# Mutating a minibinder against a Fournierella DUF3343 protein

The target is a DUF3343 domain-containing protein from Fournierella.

Target sequence: MRPKQQRIVLAFSSTAAALEFESKAETAGFTGRLFPVPSSITAGCGLAWQESTEHSDALRLFLQEHDFGEVKWVEMLV

Starting binder: PPPSPLVLQLGRLIMPLLQEVKEEETPAEREERIAGLFQTLGLLRDLADPNNPAEVAFYQRIQATVERDVAEARARN

Predicted complex (target, then binder):
């Protein structure tokens, strides 16, 4: 098993927003991935993107440059 | 009509969840992964158009693969 690490977790309000994010983030060179999250973590669609905390500044700029609807930013062990 | 790009994209998300960690997985970690697989299947069912036979067939293939792999994973316990 891979040990859990502190990562940035972005939670989306809809499945379509999460999938659009995945497509654009991969094109932009981010190395994270979508994964299912329990409803206890998000009030959204149950999909979230996990990303290295090293990419925090780039990820914030990326979110400012695109509209994925409401996106929650949480840092947690995953 | 063929499955929409979004339906195909969501279905492809399931493959990494099936293939993640296998040899060091505890029973608790296995059940967490299985819960994620079924949660993702639920999202795929909601996204797929029930009036589009290709999307229904796609969903059914993914569902069958997940159920088979889950049954095999639990049998190792």
């Amino acid at each position: 098993m891979r040990p859990k690490q502190q990562r940035i977790v972005l939670a989306f309000s809809s499945t379509a927003a999460a999938l659009e994010f995945e497509s654009k983030a991969e094109t932009a060179g981010f190395t994270g991935r979508l994964f299912p999250v329990p409803s206890s973590i998000t009030a959204g669609c149950g999909l979230a993107w996990q990303e290295s905390t090293e990419h925090s500044d780039a990820l914030r700029l990326f979110l400012q440059e695109h509209d994925f609807g409401e996106v929650k930013w949480v840092e947690m062990l995953v | 009509p063929p499955p929409s790009p979004l339906v195909l994209q969501l279905g492809r998300l399931i493959m990494p969840l099936l293939q993640e960690v296998k040899e060091e997985e505890t029973p608790a970690e296995r059940e967490e992964r299985i819960a994620g697989l079924f949660q993702t299947l639920g999202l795929l069912r909601d996204l797929a158009d029930p009036n589009n036979p290709a999307e229904v067939a796609f969903y059914q293939r993914i569902q069958a693969t997940v159920e088979r792999d889950v049954a095999e994973a639990r049998a190792r316990n």

All structures and effects on binding described here are computed estimates, and none has been tested by experiment.

## Trial 1: E24→K

E24→K is predicted to impair binding severely. Binder E24 lies in a loop and only grazes target M1, yet with lysine there the binder cannot be placed reliably. So faint a contact does not explain the loss, although the charge reversal may matter. The starting design remains the running best.

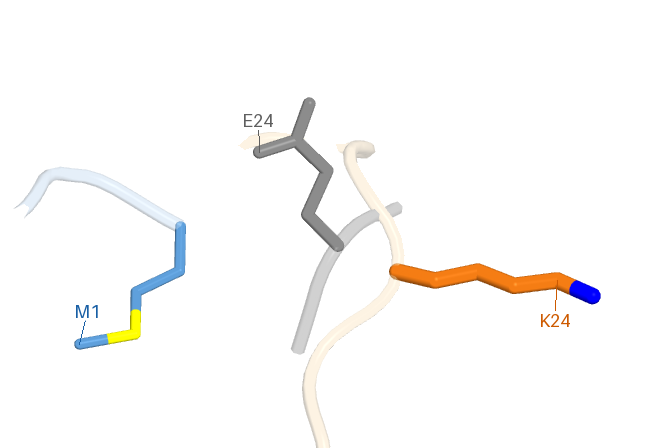
E24→K laid onto the earlier pose near target M1, with the old side chain gray, the new one orange and the target blue. In every panel, a dashed line is a polar contact in that particular model; the text goes by what most predictions agree on, which may be fewer bonds.

## Trial 2: Q9→R and Q39→R

Together, Q9→R and Q39→R greatly impair predicted binding and are dropped. In binder helix 1, Q9 rests against target L19 and hydrogen-bonds to its backbone and to target E22 and S23. In helix 2, Q39 bonds to the backbone of target V37 and G46. The variant has no dependable pose. Arginine may be too long to preserve these bonds, but the two effects cannot be separated.

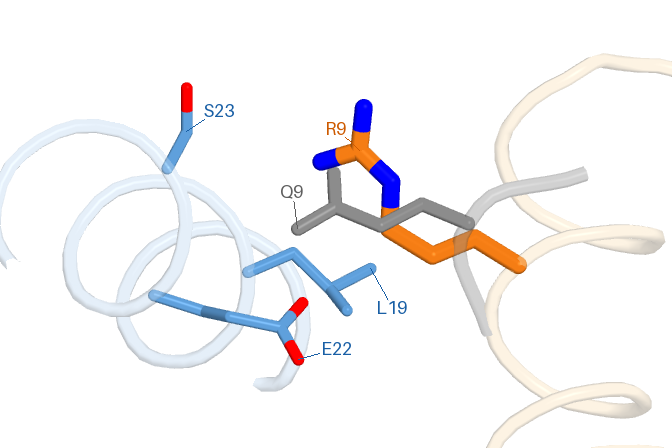
Q9→R with target L19, E22 and S23.

## Trial 3: Q9→H and E20→D

Pairing Q9→H with E20→D is predicted to impair binding sharply, so neither is kept. The mutations alter both Q9's hydrogen-bonding group and the helix 1 glutamate that forms a salt bridge with target R33, and the binder's placement becomes uncertain. Histidine's ring may not match glutamine's geometry, while aspartate keeps the charge but has less reach.

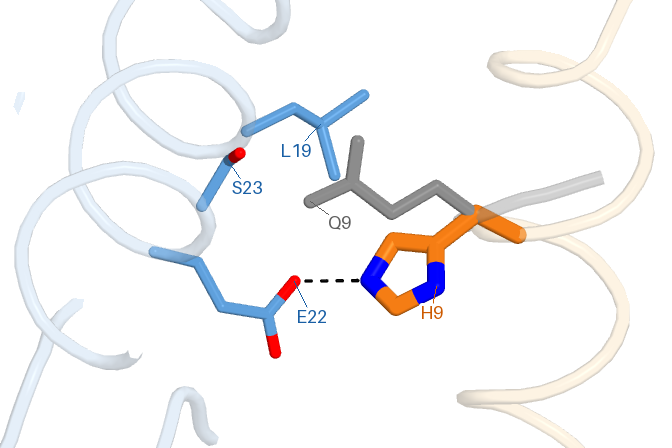
Q9→H with target L19, E22 and S23.

## Trial 4: E20→K and E24→Q

With E20→K and E24→Q, modeled binding is badly impaired, and the pair is discarded. No trustworthy complex emerges. Lysine would replace E20's attraction to target R33 with repulsion, a plausible cause, though neutralizing the binder loop beside target M1 may contribute.

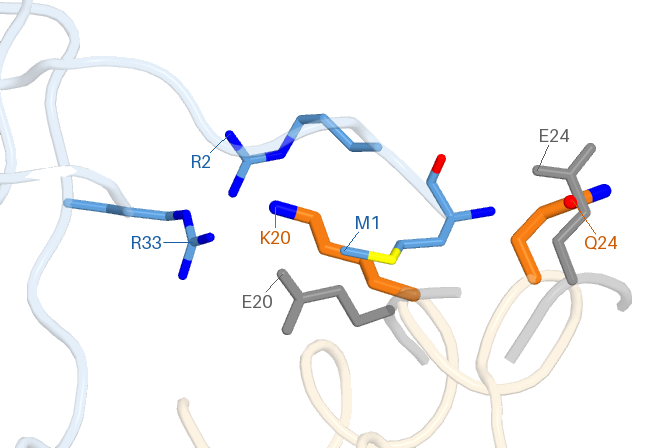
E20→K and E24→Q on the earlier pose, with target M1, R2 and R33.

## Trial 5: L6→D and L17→V

L6→D and L17→V are expected to impair binding greatly and are not retained. Both leucines lie in binder helix 1, L6 against target L19 and L17 against target P36. Without them the binder finds no convincing position. Aspartate would bring charge to a nonpolar contact, and valine may be too short to reach the proline ring.

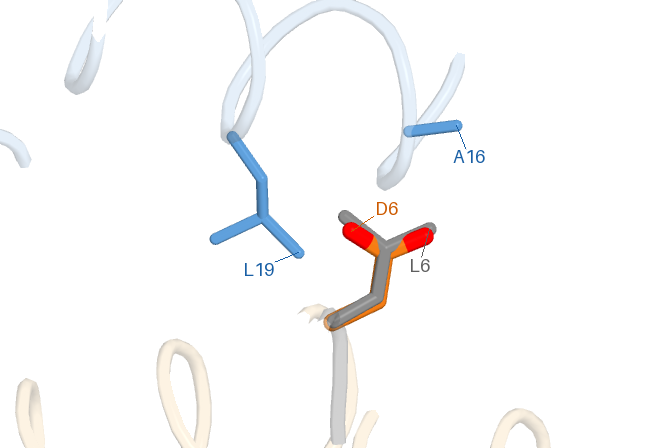
L6→D on the earlier pose, with target A16 and L19.

## Trial 6: Q9→V

Q9→V alone is predicted to impair binding severely and is rejected. Valine's side chain cannot make glutamine's hydrogen bonds to target E22, S23 and the L19 backbone, and the pose becomes unreliable. This suggests that binder position 9 needs glutamine's particular reach and polar amide, consistent with the arginine and histidine variants.

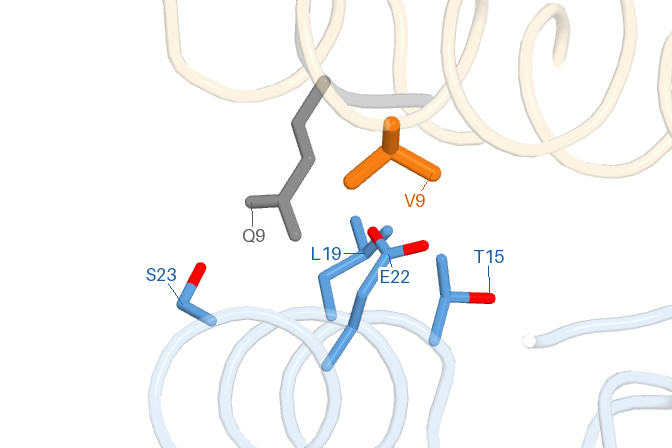
Q9→V on the earlier pose, with target T15, L19, E22 and S23.

## Trial 7: P27→V

P27→V impairs predicted binding, leaving the running best unchanged. At the start of binder helix 2, neither proline nor valine touches the target consistently, so contacts do not explain the result. Proline often suits a helix's first turn, and valine may serve less well in this setting.

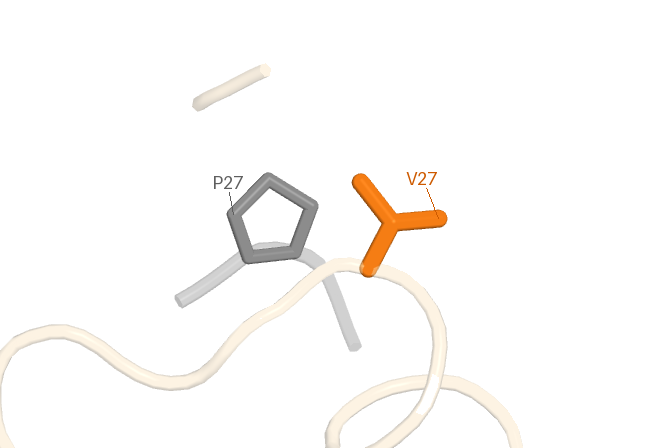
P27→V, with no target residue close enough to draw.

## Trial 8: L10→R

L10→R is expected to impair binding heavily and is set aside. In binder helix 1, L10 joins L6 and Q9 around target L19. The arginine variant cannot be positioned with confidence, probably because a charged group is costly to bury against that leucine.

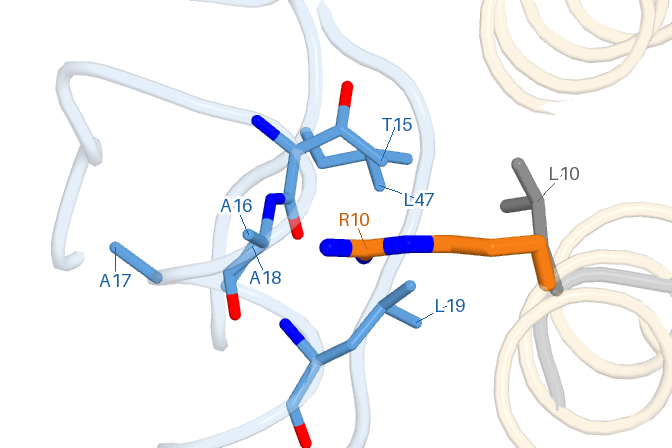
L10→R on the earlier pose, with target T15, A16, A17, A18, L19 and L47.

## Trial 9: E20→I and V21→Y

Combining E20→I and V21→Y greatly impairs computed binding, and the starting design stands. Isoleucine cannot form the salt bridge to target R33, while tyrosine adds bulk at a helix 1 position that has no regular target contact. Either could account for the uncertain pose.

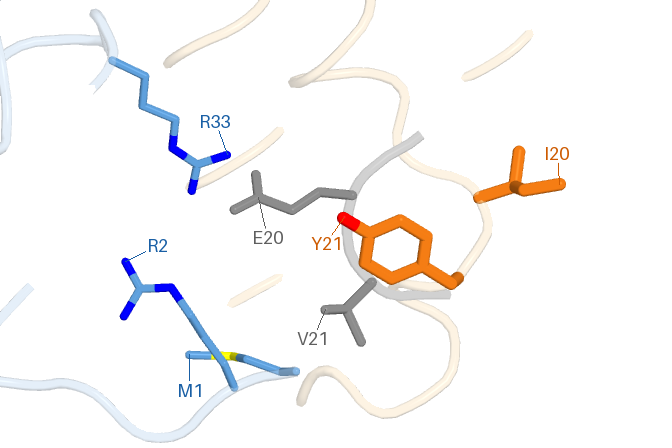
E20→I and V21→Y with target M1, R2 and R33.

## Trial 10: P16→S

P16→S is predicted to improve binding greatly, and this variant becomes the running best. Neither residue makes a lasting contact with the target, so the benefit appears indirect. Proline within a helix interrupts backbone hydrogen bonding. Serine may let binder helix 1 form more regularly and better present the neighboring L13, L17 and E20.

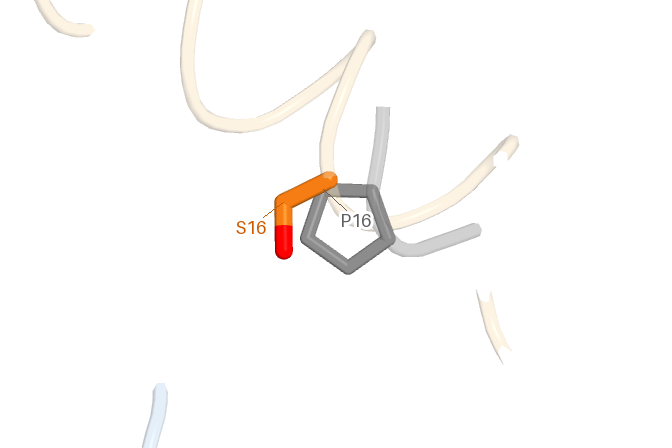
P16→S, with no target residue near enough to show.

## Trial 11: L43→I

Added to the S16 design, L43→I impairs predicted binding and is not kept. L43 in binder helix 2 leans on target L47. Isoleucine touches target T15 and G46 as well, but binder L13 loses its own contact with L47. Branching near the backbone may disturb how the two helices share that residue, outweighing the added contacts.

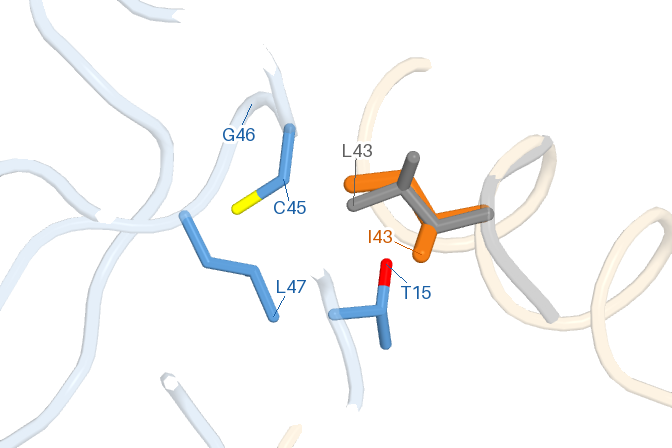
L43→I with target T15, C45, G46 and L47.

## Trial 12: E29→L and T40→D

E29→L with T40→D is predicted to impair binding severely, and both are dropped. In binder helix 2, E29 lies against target M1 and T40 brushes target P36 and L47. The variant has no reliable placement. Aspartate beside those nonpolar residues is a likely liability, but the leucine's share is unknown.

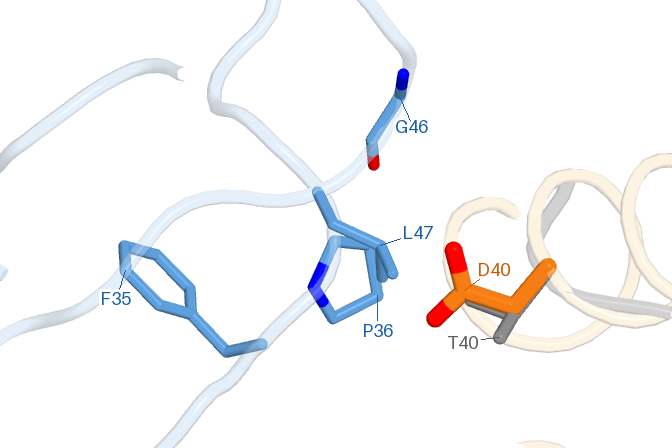
T40→D on the earlier pose, with target F35, P36, G46 and L47.

## Trial 13: I14→V

I14→V strongly impairs modeled binding and is discarded. Neither side chain at this helix 1 position engages the target steadily, yet the binder shifts. Direct contacts offer no explanation, though the smaller valine may loosen the internal packing that holds the binder's helices in place.

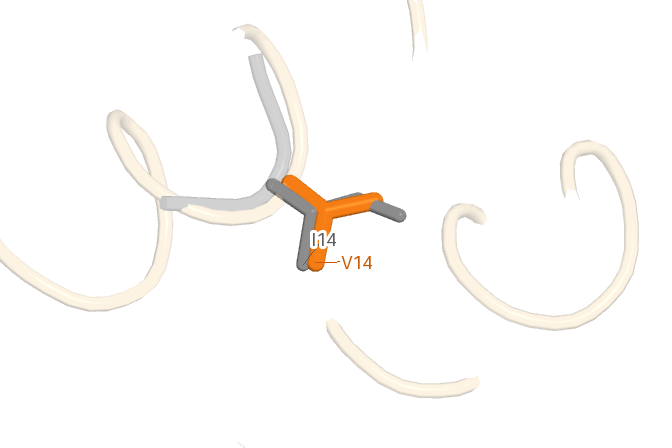
I14→V, with the old binder laid onto the new pose and no target residue in drawing range.

## Trial 14: Q39→I

Q39→I is expected to impair binding greatly, so glutamine stays. In the running best, binder Q39 hydrogen-bonds to the backbone of target G46. Isoleucine makes no persistent contact, and the pose moves. A polar side chain here probably helps locate helix 2 against the target loop.

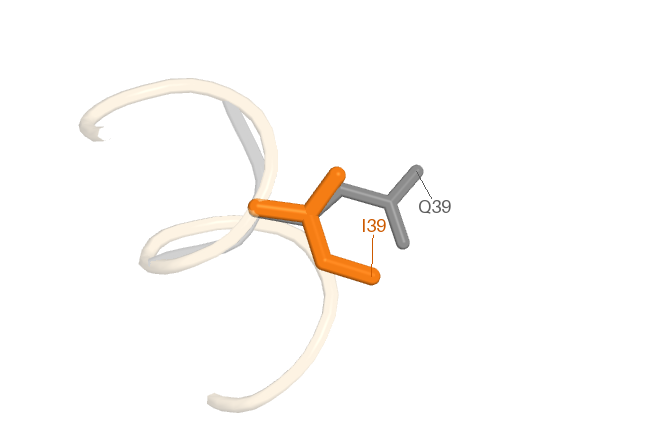
Q39→I, with the old binder on the new pose and no target residue close enough to show.

## Trial 15: E20→K and T40→K

E20→K and T40→K together are predicted to impair binding sharply, and neither is carried forward. Binder position 20 gives up its salt bridge to target R33 and finds no steady replacement. K40 pairs with target E22, whereas T40 lightly touches target P36 and L47. The new bridge belongs to a different pose and apparently does not make up for the arrangement lost.

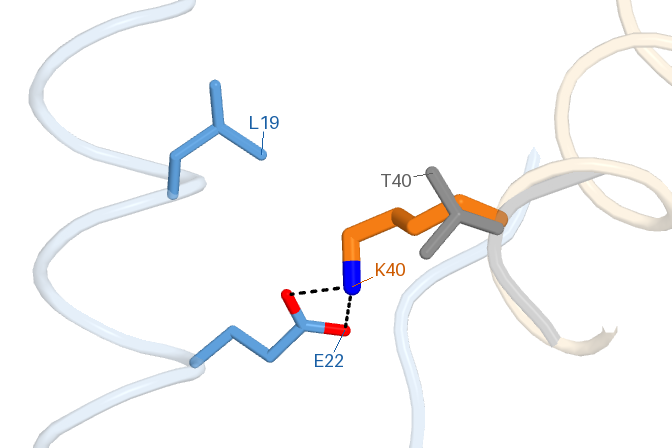
T40→K with target L19 and E22, the old binder laid onto the new pose.

## Trial 16: E24→P and G36→F

With E24→P and G36→F, predicted binding is greatly impaired, and the running best holds. Its E24 makes a backbone-to-backbone hydrogen bond with target M1, which disappears with proline. In binder helix 2, G36 only skims target P36, while F36 packs against target P36 and P38. Binder L6 also gains contact with target A16. Proline's rigidity and missing backbone NH may outweigh this packing, or the phenyl ring may itself fit poorly.

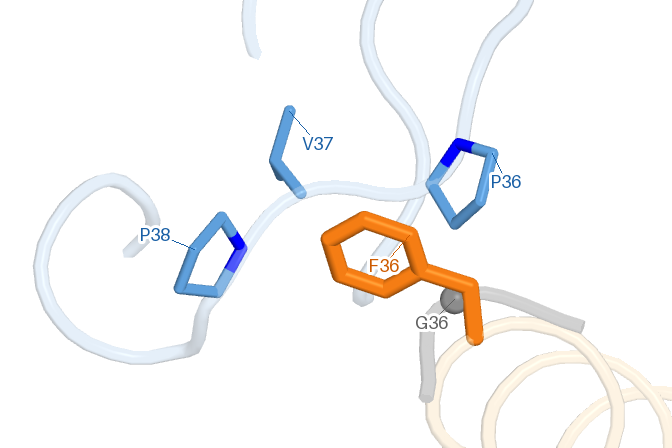
G36→F with target P36, V37 and P38.

## Trial 17: T26→G and P27→V

T26→G and P27→V together are predicted to improve binding, and both join S16 in the running best. These positions, where the binder loop enters helix 2, have no sustained target contact before or after. Binder R33 now approaches target R33, a like-charge pairing that does not explain a gain. Since P27→V alone impairs predicted binding in the starting design, glycine's flexibility may help accommodate valine. However, T26→G is untested alone, and S16 is now present too.

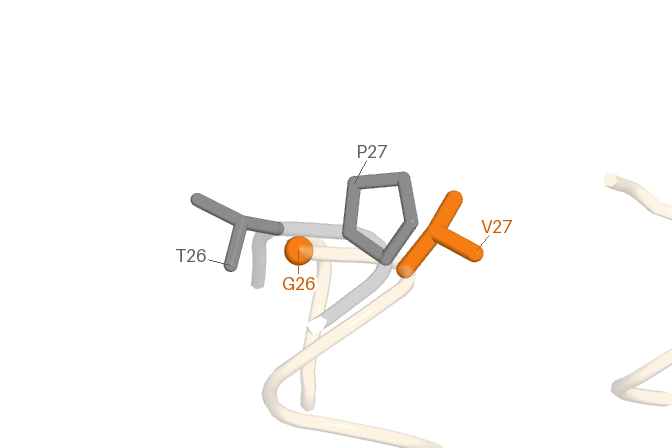
T26→G and P27→V, with no target residue near enough to draw.

## Trial 18: L10→F and L37→F

L10→F with L37→F severely impairs computed binding and is rejected. Binder F10 keeps leucine's contact with target L19 and also reaches target T15 and L47. In helix 2, position 37 only grazes target P36 with either residue. The rings may crowd the interface or the binder's core, and either could be responsible.

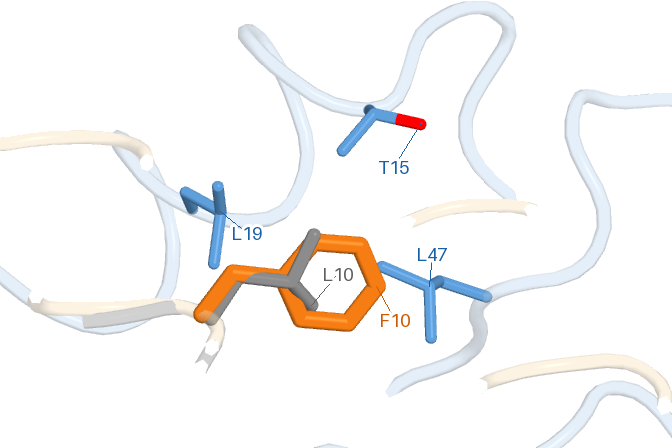
L10→F with target T15, L19 and L47.

## Trial 19: L13→W

L13→W is predicted to impair binding greatly and is not adopted. L13 in binder helix 1 sits against target L34 and L47, and tryptophan extends this to target F35 and P36. Binder Q39 gains a bond to the target V37 backbone, but binder Q9 loses its bond to target S23, and binder L43 loses contact with target G46. The large ring seems to gain local packing at the expense of the wider fit.

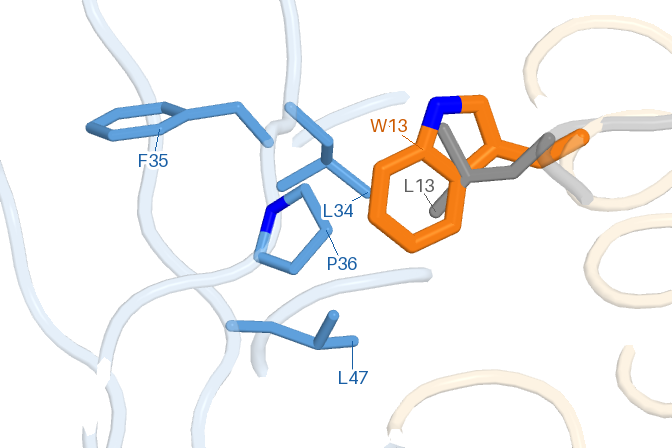
L13→W with target L34, F35, P36 and L47.

## The design with P16→S, T26→G and P27→V

The overall best design carries P16→S, T26→G and P27→V. It has a confidently modeled interface and is predicted to improve binding greatly over the start.

Final binder: PPPSPLVLQLGRLIMSLLQEVKEEEGVAEREERIAGLFQTLGLLRDLADPNNPAEVAFYQRIQATVERDVAEARARN

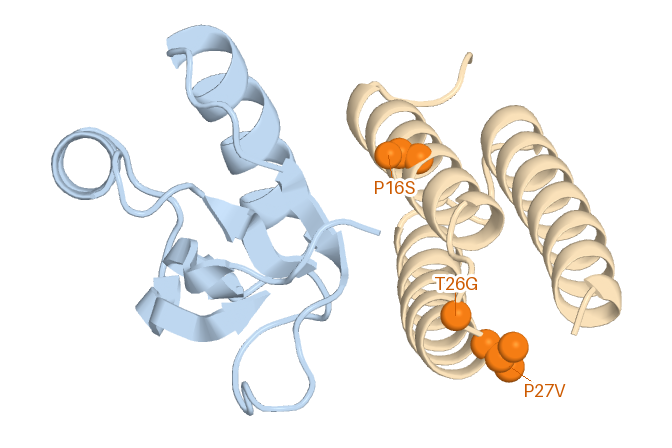
The final complex, with the target pale blue, the binder pale orange and the side chains changed from the start as orange spheres.

## What this target wants from a binder

The predictions favor a face of medium-sized nonpolar side chains. Binder L6 and L10 cover target L19, binder L13 meets target L34 and L47, binder L17 rests on target P36, and binder L43 lies against target G46 and L47. No replacement tried matches leucine, although those at positions 6 and 17 appear only together.

The favored polar residues flank this face: binder Q9 for hydrogen bonds to target E22, S23 and the L19 backbone, and binder E20 for a salt bridge with target R33. Every variant lacking E20 fares much worse, though each has a second mutation. The predictions also favor keeping binder I14, E24 and Q39, even though they are not among the final design's main contacts.

The predicted gains come from positions without steady target contact: serine for the proline inside helix 1, and glycine plus valine at the entry to helix 2. The models argue against putting charge on the nonpolar face, reversing the charge at binder positions 20 or 24, and adding aromatic bulk simply to touch more of the target.